# Fitting an antibody to a charged helix of bile acid 7-dehydroxylase

How does a binder cover a surface where acids and an arginine sit right beside greasy side chains? Burying nonpolar groups is generally favourable, but burying a charge costs energy unless a partner replaces the lost water. A largely helical site on bile acid 7-dehydroxylase 1/3 from Eubacteriales poses this problem for an antibody Fv. All structures and binding effects here are computed, and none is measured.

Target sequence: MTKSLARELGRSGIRVNAVAPGVTRTDMVAALPAEIVERISAPIPLGRIGEPEEVANVFLFLASDLSSYVTGTVISVDGAAQT

Starting design: VH: QVQLQESGPGLVKPSETLSLTCTVSGGSVSNLYYFWGWIRQPPGKGLEWIGSIYSNLYIFYNPSLKSRVTISVDTSKNQFSLKMNSMTAADTAVYYCARERAPPRRGSGRKRGYYFDYWGQGTLVTVSS VL: QSALTQPPSVSGAPGQRVAISCTGSSANIGAGYYVHWYQQLPRTAPKLLIYGDDQRASGVPDRFSGSQSGTSASLVITGLQPEDEADYFCQSWDSSLGAEVFGTGTKVTVL

A model of the two together, with the target as the first chain:
Amino acid sequence: MTKSLARELGRSGIRVNAVAPGVTRTDMVAALPAEIVERISAPIPLGRIGEPEEVANVFLFLASDLSSYVTGTVISVDGAAQT
Amino acid sequence: QVQLQESGPGLVKPSETLSLTCTVSGGSVSNLYYFWGWIRQPPGKGLEWIGSIYSNLYIFYNPSLKSRVTISVDTSKNQFSLKMNSMTAADTAVYYCARERAPPRRGSGRKRGYYFDYWGQGTLVTVSS
Amino acid sequence: QSALTQPPSVSGAPGQRVAISCTGSSANIGAGYYVHWYQQLPRTAPKLLIYGDDQRASGVPDRFSGSQSGTSASLVITGLQPEDEADYFCQSWDSSLGAEVFGTGTKVTVL
């Protein structure tokens, strides 16, 4: 969907991108037992779960003029994990 | 005490999909400390882990089977389920559901690994024409 | 190819000691993953026997003991009894396979 919308709206000067977060320290994840967090974190190559601010920073980049030529992409923010 | 019971068809035709359900009593499939697993055993052979699920949030699959396996939880029925596509004669086995957990942390806290503390009785699934 | 190897069978007379090895590698036991043990009586489901290398499950007699060293583990049964005749499986996590792995299984025969 992201690429199709980016093609449609690009002629109107509108960029369309998506963010795909991995395991992130939300309130729910923060409440999990330590052994559960350890198991779900083990496959993550960066060796930890993400912080909400780390995901938010990518949203800010995509919303700003720093990404003015970026459209039709999905950015994974997941520490190189695979789902 | 926690009890697990497998249910589903005992006979599946080649190329069709196996669907099994595990009913949990004396505990909750949503409990924060447990994964819920599926393990199978071909007749006269050893045990093979299929996958484990934590609520409907996190799933680990045996990579050798991942392409054709789906595990899910139904919290309203206190059940978790296994679907396995493209069944062949090699998939003939007793299928077990089990509860999976970690040991309490001790001393250094560096060792890891989960174990299966309660098992269902098992259900034989035969793949035959 | 099995990640955890066990002898196919061991035997002993009543009252004797038997030991069952579980040989792993640097990808499982040697990487700091616990070894767990299960007893499977004929035509029944596996039952947890030992967890966390050496902790007996509830209701397991103290004649069962587990240990781990290096890349291997051992289950020892002392005072062997006729009801101990069963298949025994070790289990761990293998980080290279990304899977829970069970040992090849050992049949204990009581003579």

Residues are numbered sequentially along each chain, not by an antibody scheme. Each step alters the incumbent, the best design so far, and is compared with it.

## The nonpolar patch around target I40

Any binding penalty from heavy-chain L32→F/Y58→L? Yes, a large predicted penalty. In the starting design, heavy-chain L32 rests against target P33 and heavy-chain Y58 against target I40. The variant has no reliable pose, so contacts cannot show whether the added ring or the removed one matters.

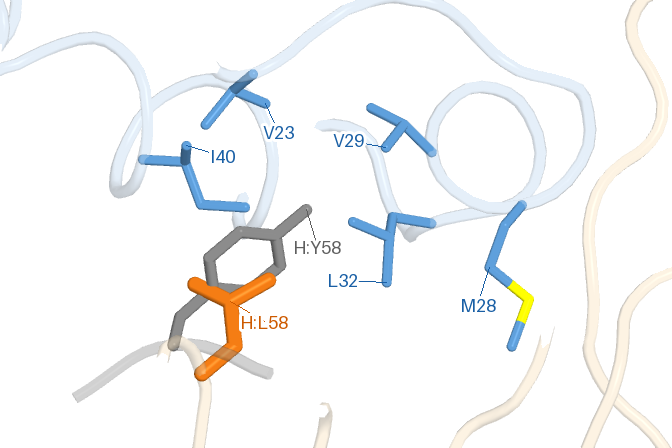
Heavy-chain Y58→L near target V23, L32 and I40, with the old side chain gray, the new one orange and target residues blue. The close-ups each come from a single predicted structure, whose polar contacts are dashed; the text goes by what most predictions agree on, which may be fewer bonds.

Briefly: heavy-chain Y58→N/Y114→F and binding? Essentially no predicted effect, so the starting design stays. Asparagine still reaches target I40. Phenylalanine lacks the hydroxyl of tyrosine and loses the hydrogen bond to the target E35 backbone, but lies against E35, I36 and R39. Packing may offset the lost bond.

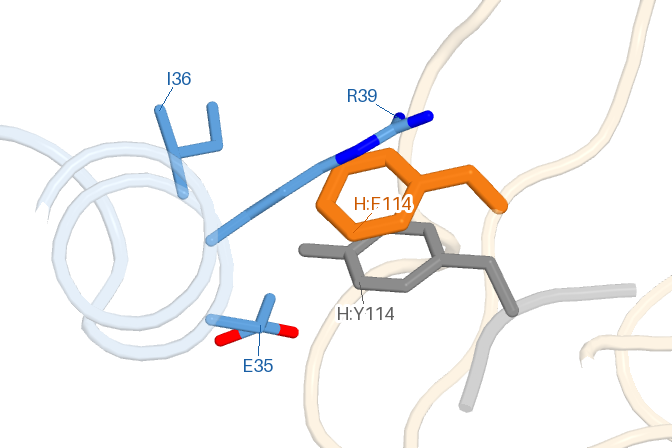
Heavy-chain Y114→F with target E35, I36 and R39.

Does heavy-chain S55→L/Y58→F weaken the interaction with the target? No, the modelled interaction tightens, and both substitutions are carried forward. Position 55 makes no lasting contact before or after. Heavy-chain F58 keeps target I40 and adds target L32. A ring without a hydroxyl plausibly suits this greasy patch, though its effect is not isolated.

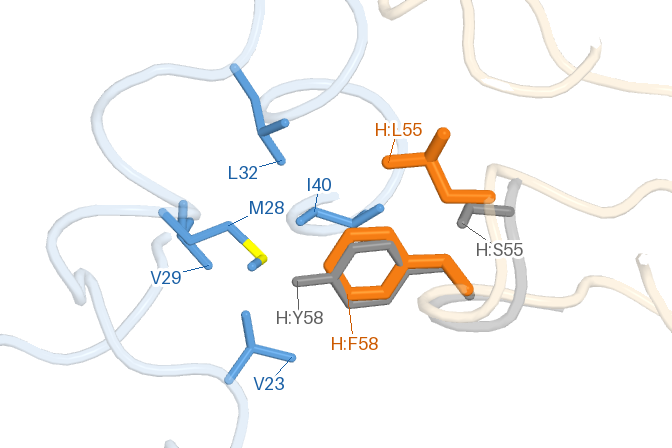
Heavy-chain Y58→F and S55→L near target M28, L32 and I40.

## The charged face at target E35, E38 and R39

Any binding penalty from heavy-chain F35→L/A102→S? None; it's a predicted bonus, and this design becomes the incumbent. The smaller heavy-chain L35 gives up target I36 but stays against R39. Serine keeps alanine's contact with target E35 and adds a hydrogen bond to its backbone. Heavy-chain Y114 trades its own bond to that backbone for one to target E38, while heavy-chain F60 reaches target P43. The gain may come from this rearrangement as a whole.

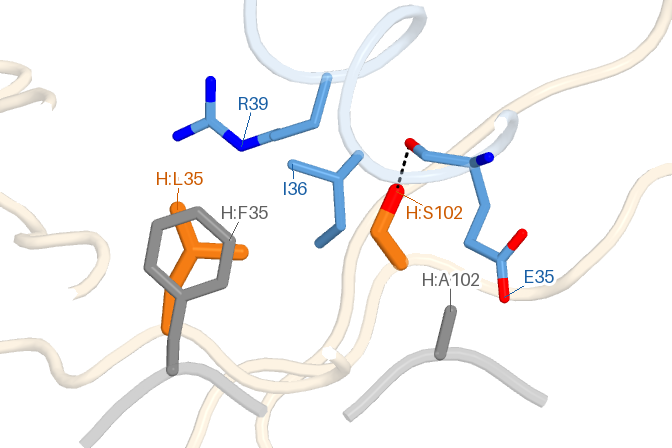
Heavy-chain F35→L and A102→S with target E35, I36 and R39.

Briefly: heavy-chain Y114→E/light-chain E100→R and binding? The pair severely impairs predicted binding. Heavy-chain Y114 had covered target E38, R39 and A42, and light-chain E100 had formed a salt bridge with R39. The binder now sits differently, with the new arginine paired to target E35. The new glutamate hydrogen-bonds to the backbone of target A34 and E35 but lies near E35's like charge. The new pairing apparently cannot replace the arrangement around R39.

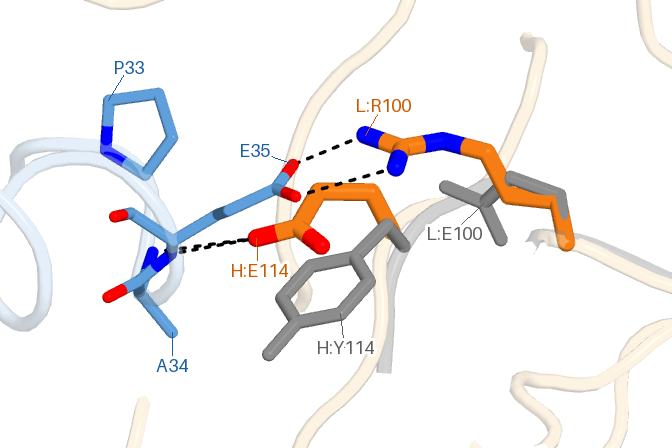
Heavy-chain Y114→E and light-chain E100→R near target P33, A34 and E35, with the old binder laid onto the new pose.

Does heavy-chain S102→W/Y114→H weaken the interaction? Yes, it weakens it in the prediction. Tryptophan spreads over target P33, E35 and I36 but loses serine's backbone hydrogen bond. Histidine bonds to target E35 and R39 while leaving E38 and A42. The pose shifts, perhaps to accommodate the bulk at position 102, so the new contacts come at the expense of old ones.

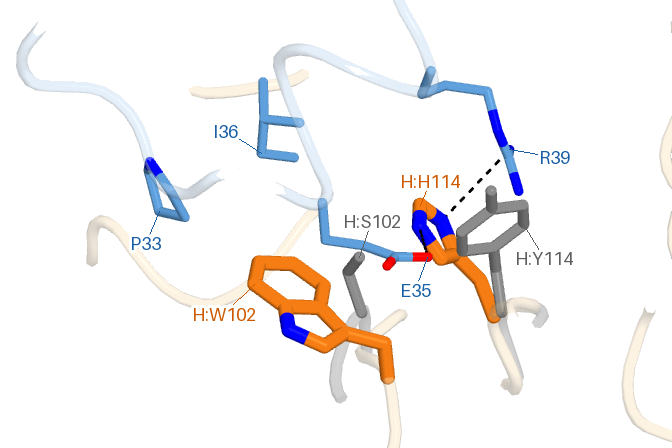
Heavy-chain Y114→H and S102→W near target P33, E35, I36 and R39, with the old binder laid onto the new pose.

Any binding penalty from heavy-chain L57→F/Y114→E? Yes, a computed penalty. Phenylalanine loses leucine's contact with target M28. Glutamate forms a salt bridge with target R39 but abandons E38 and A42, and heavy-chain R112 also stops lying against E38. Since heavy-chain E100 and light-chain E100 already pair with R39, another acid may add too little to repay the lost packing.

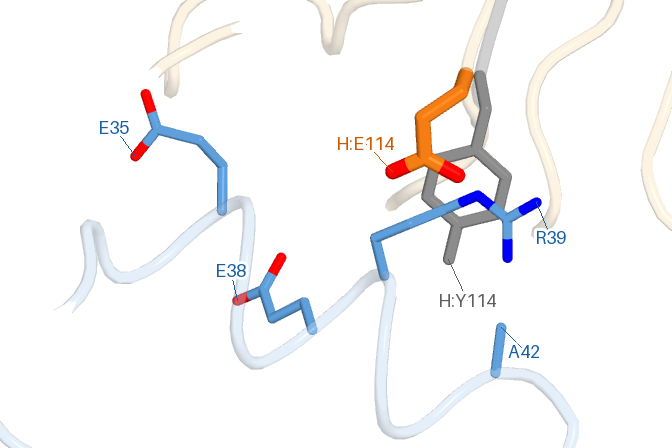
Heavy-chain Y114→E with target E35, E38, R39 and A42.

## The rim around target P33 and I36

Briefly: heavy-chain Y33→N/light-chain E100→Q and binding? Predicted binding falls sharply, and no dependable pose emerges. The pair removes a ring that lay over target P33 and E35 and neutralizes a partner of target R39. Glutamine resembles glutamate in shape but cannot form a salt bridge. Either loss could be responsible.

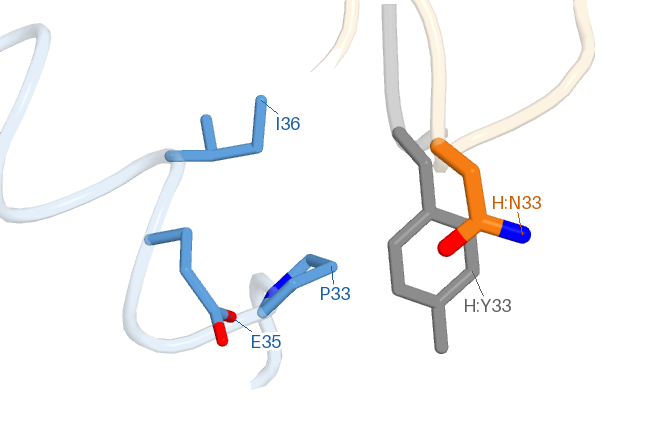
Heavy-chain Y33→N near target P33, E35 and I36.

Does heavy-chain Y54→W/L57→Y weaken the interaction? Yes, the modelled interaction is far weaker. In the incumbent, heavy-chain Y54 meets target L32 and I36, and heavy-chain L57 meets target M28. Both replacements are larger, so crowding is plausible, but the variant's placement is too uncertain to confirm it.

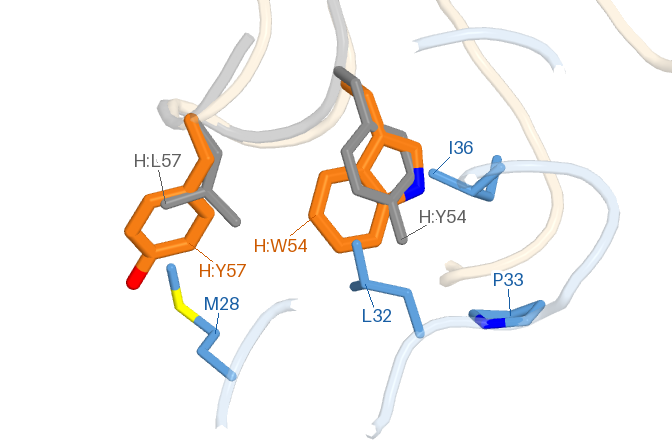
Heavy-chain Y54→W and L57→Y near target M28, L32, P33 and I36.

Any binding penalty from heavy-chain S52→A/Y54→E/S102→D? Yes, a steep predicted penalty, with no trustworthy pose. Heavy-chain S52 only grazes target R39 in the incumbent. The other substitutions put acids where the binder had faced the nonpolar target L32 and I36 and the acidic target E35. Burial of charge and repulsion are both plausible costs.

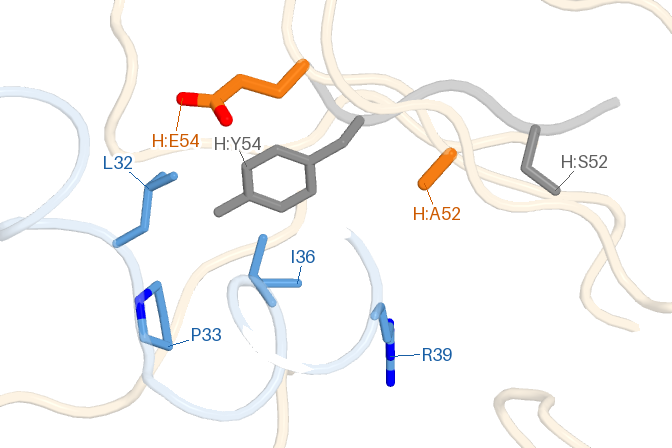
Heavy-chain Y54→E and S52→A near target L32, P33, I36 and R39.

## CDR-H3 and the loops around it

Briefly: heavy-chain L32→R/E100→M/R112→Y and binding? The combination greatly impairs predicted binding. Arginine only brushes target P33, where leucine had packed. Methionine loses the salt bridge to target R39 and finds no stable contact. Tyrosine lies against target A34, E35 and E38 but forfeits the salt bridge to E38. The pose shifts, and the added packing seems a poor exchange for charge pairing.

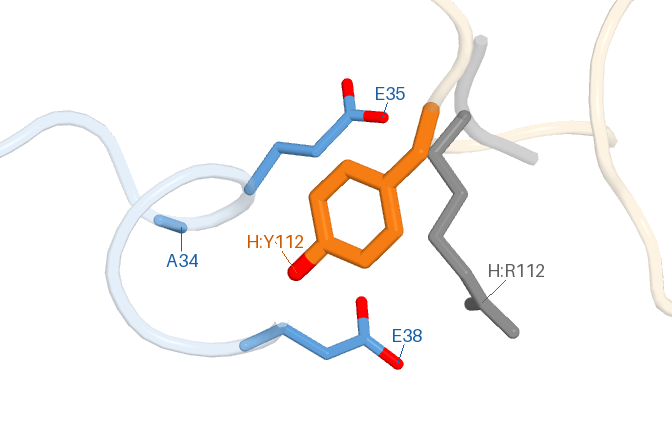
Heavy-chain R112→Y near target A34, E35 and E38, with the old binder laid onto the new pose.

Does heavy-chain S102→N/P104→S weaken the interaction? Yes, greatly, according to the prediction. Asparagine still touches target E35 but loses the backbone hydrogen bond, and position 104 loses its faint contact with that residue. Heavy-chain Y114 switches its hydrogen bond from target E38 to the R39 backbone. These modest changes hardly explain so large a drop; removing proline may also loosen the loop.

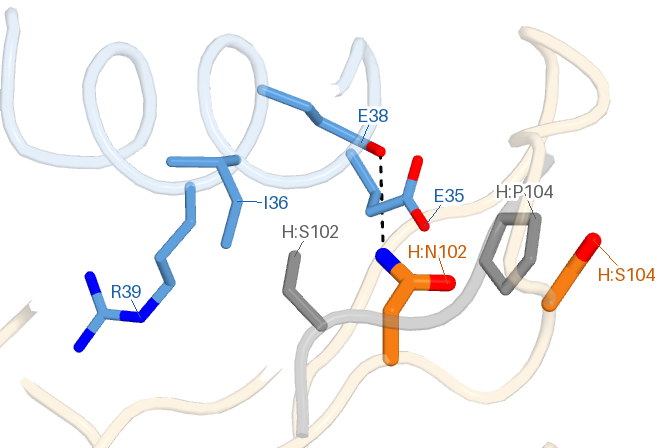
Heavy-chain S102→N and P104→S near target E35, E38 and R39.

Any binding penalty from heavy-chain Y33→H/S102→K? Yes, a severe one is predicted, and the pose is unresolved. Histidine offers a smaller, more polar ring to target P33. Lysine might seem a natural partner for target E35, but it replaces a short backbone-bonding side chain with a long one that may not fit.

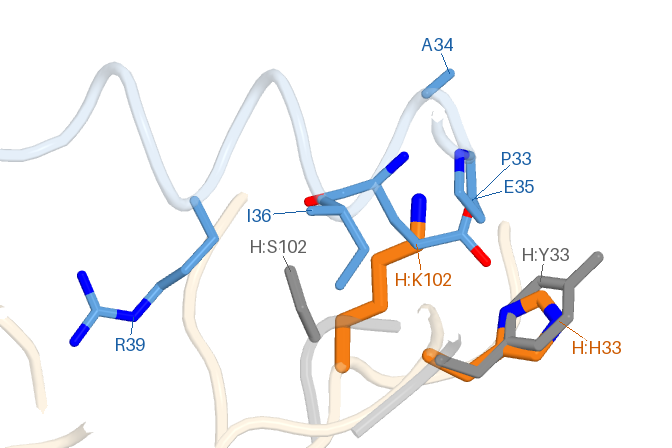
Heavy-chain Y33→H and S102→K near target P33, E35 and I36, with the variant laid onto the earlier design's pose.

Briefly: heavy-chain F58→Y/Y114→F/light-chain W93→R and binding? Computed binding is much poorer. Heavy-chain Y58 keeps the contacts that phenylalanine now makes with target V23 and I40. Heavy-chain F114 leaves target E38 and A42 for E35 and I36, still touching R39. Light-chain W93 had covered target A42 and P43, whereas arginine brings positive charge close to target R39. That repulsion is a likely contributor, though it is not tested alone.

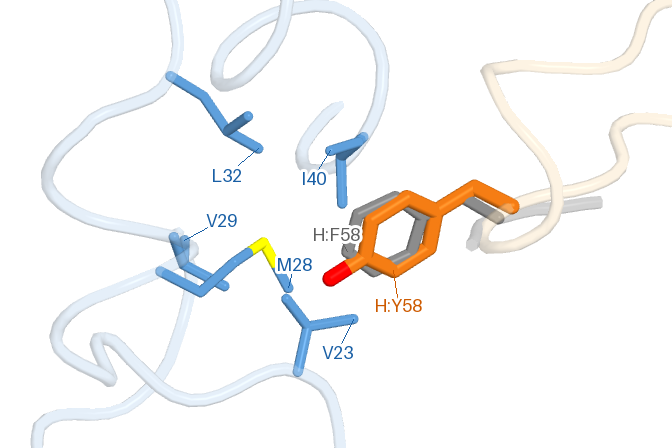
Heavy-chain F58→Y near target V23, L32 and I40.

Does heavy-chain P103→A/R105→K/Y114→W weaken the interaction? No, the predicted interaction tightens, and all three substitutions pass into the new incumbent. Alanine drops proline's marginal contact with target E35. Lysine forms a salt bridge with target E38, where arginine had no lasting contact. Tryptophan loses the hydrogen bond to E38 but still covers E38, R39 and A42. The new charge pair and the broader ring may both help.

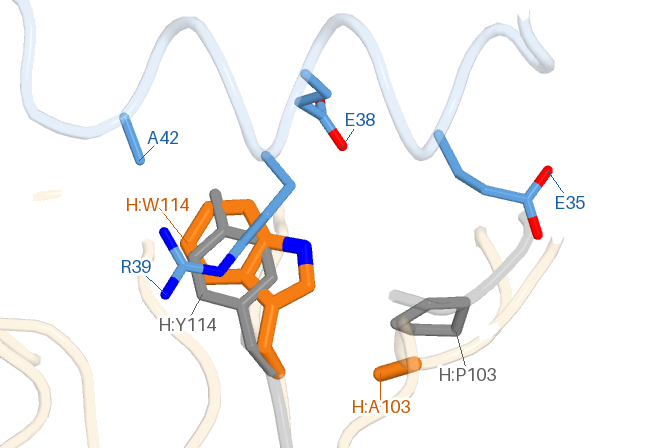
Heavy-chain Y114→W and P103→A near target E35, E38, R39 and A42.

Any binding penalty from heavy-chain L35→E/Y54→D? Yes, a large modelled penalty, so the incumbent stands. No credible pose remains. Heavy-chain L35 had lain against target R39, which already has acidic partners, and heavy-chain Y54 against target L32 and I36. As with glutamate earlier, an acid at position 54 probably suits those nonpolar neighbours poorly.

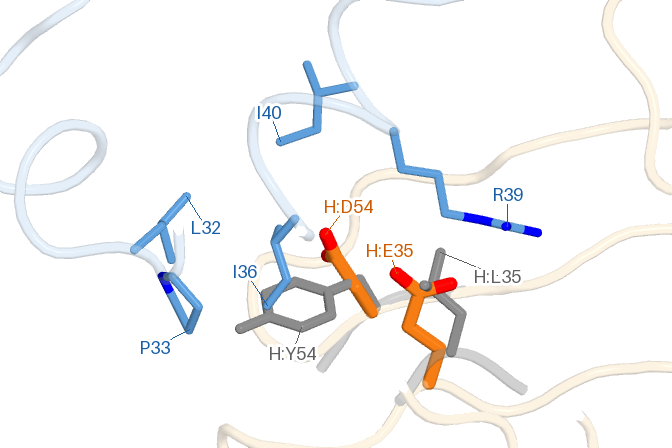
Heavy-chain L35→E and Y54→D near target L32, I36 and R39.

## The interface as a whole

The best design carries heavy-chain F35→L/S55→L/Y58→F/A102→S/P103→A/R105→K/Y114→W. It is predicted to bind far better than the starting design, with moderate confidence in the modelled interface.

Final design: VH: QVQLQESGPGLVKPSETLSLTCTVSGGSVSNLYYLWGWIRQPPGKGLEWIGSIYLNLFIFYNPSLKSRVTISVDTSKNQFSLKMNSMTAADTAVYYCARERSAPKRGSGRKRGWYFDYWGQGTLVTVSS VL: QSALTQPPSVSGAPGQRVAISCTGSSANIGAGYYVHWYQQLPRTAPKLLIYGDDQRASGVPDRFSGSQSGTSASLVITGLQPEDEADYFCQSWDSSLGAEVFGTGTKVTVL

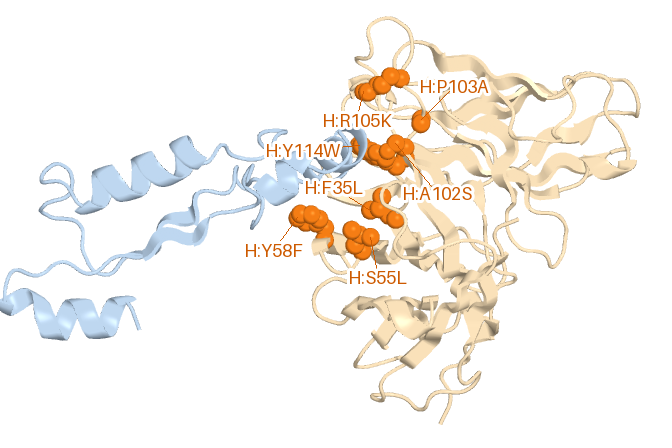
The final complex, with the target pale blue, the binder pale orange and side chains that differ from the start as orange spheres.

What does this target want from a binder? Substitutions always came in groups, so each preference is an inference. The predictions favor acids at heavy-chain 100 and light-chain 100 to pair with target R39, with heavy-chain L35 alongside. For target E38, they favor the basic heavy-chain K105 and R112. Heavy-chain 114 suits a broad ring spanning target E38, R39 and A42, and heavy-chain 102 a small residue such as serine beside target E35.

Around these charges, the predictions favor nonpolar cover. Heavy-chain Y33 lies on target P33, Y54 on target L32 and I36, and L57 on target M28. Heavy-chain F58 and F60 meet target I40, and light-chain W93 covers target A42 and P43.

They disfavor designs that remove an acidic partner of target R39, put positive charge beside it, or place acids at heavy-chain 54 or 114. Designs with a smaller polar residue at heavy-chain 33, a ring at 57 or anything larger than serine at 102 also fare worse.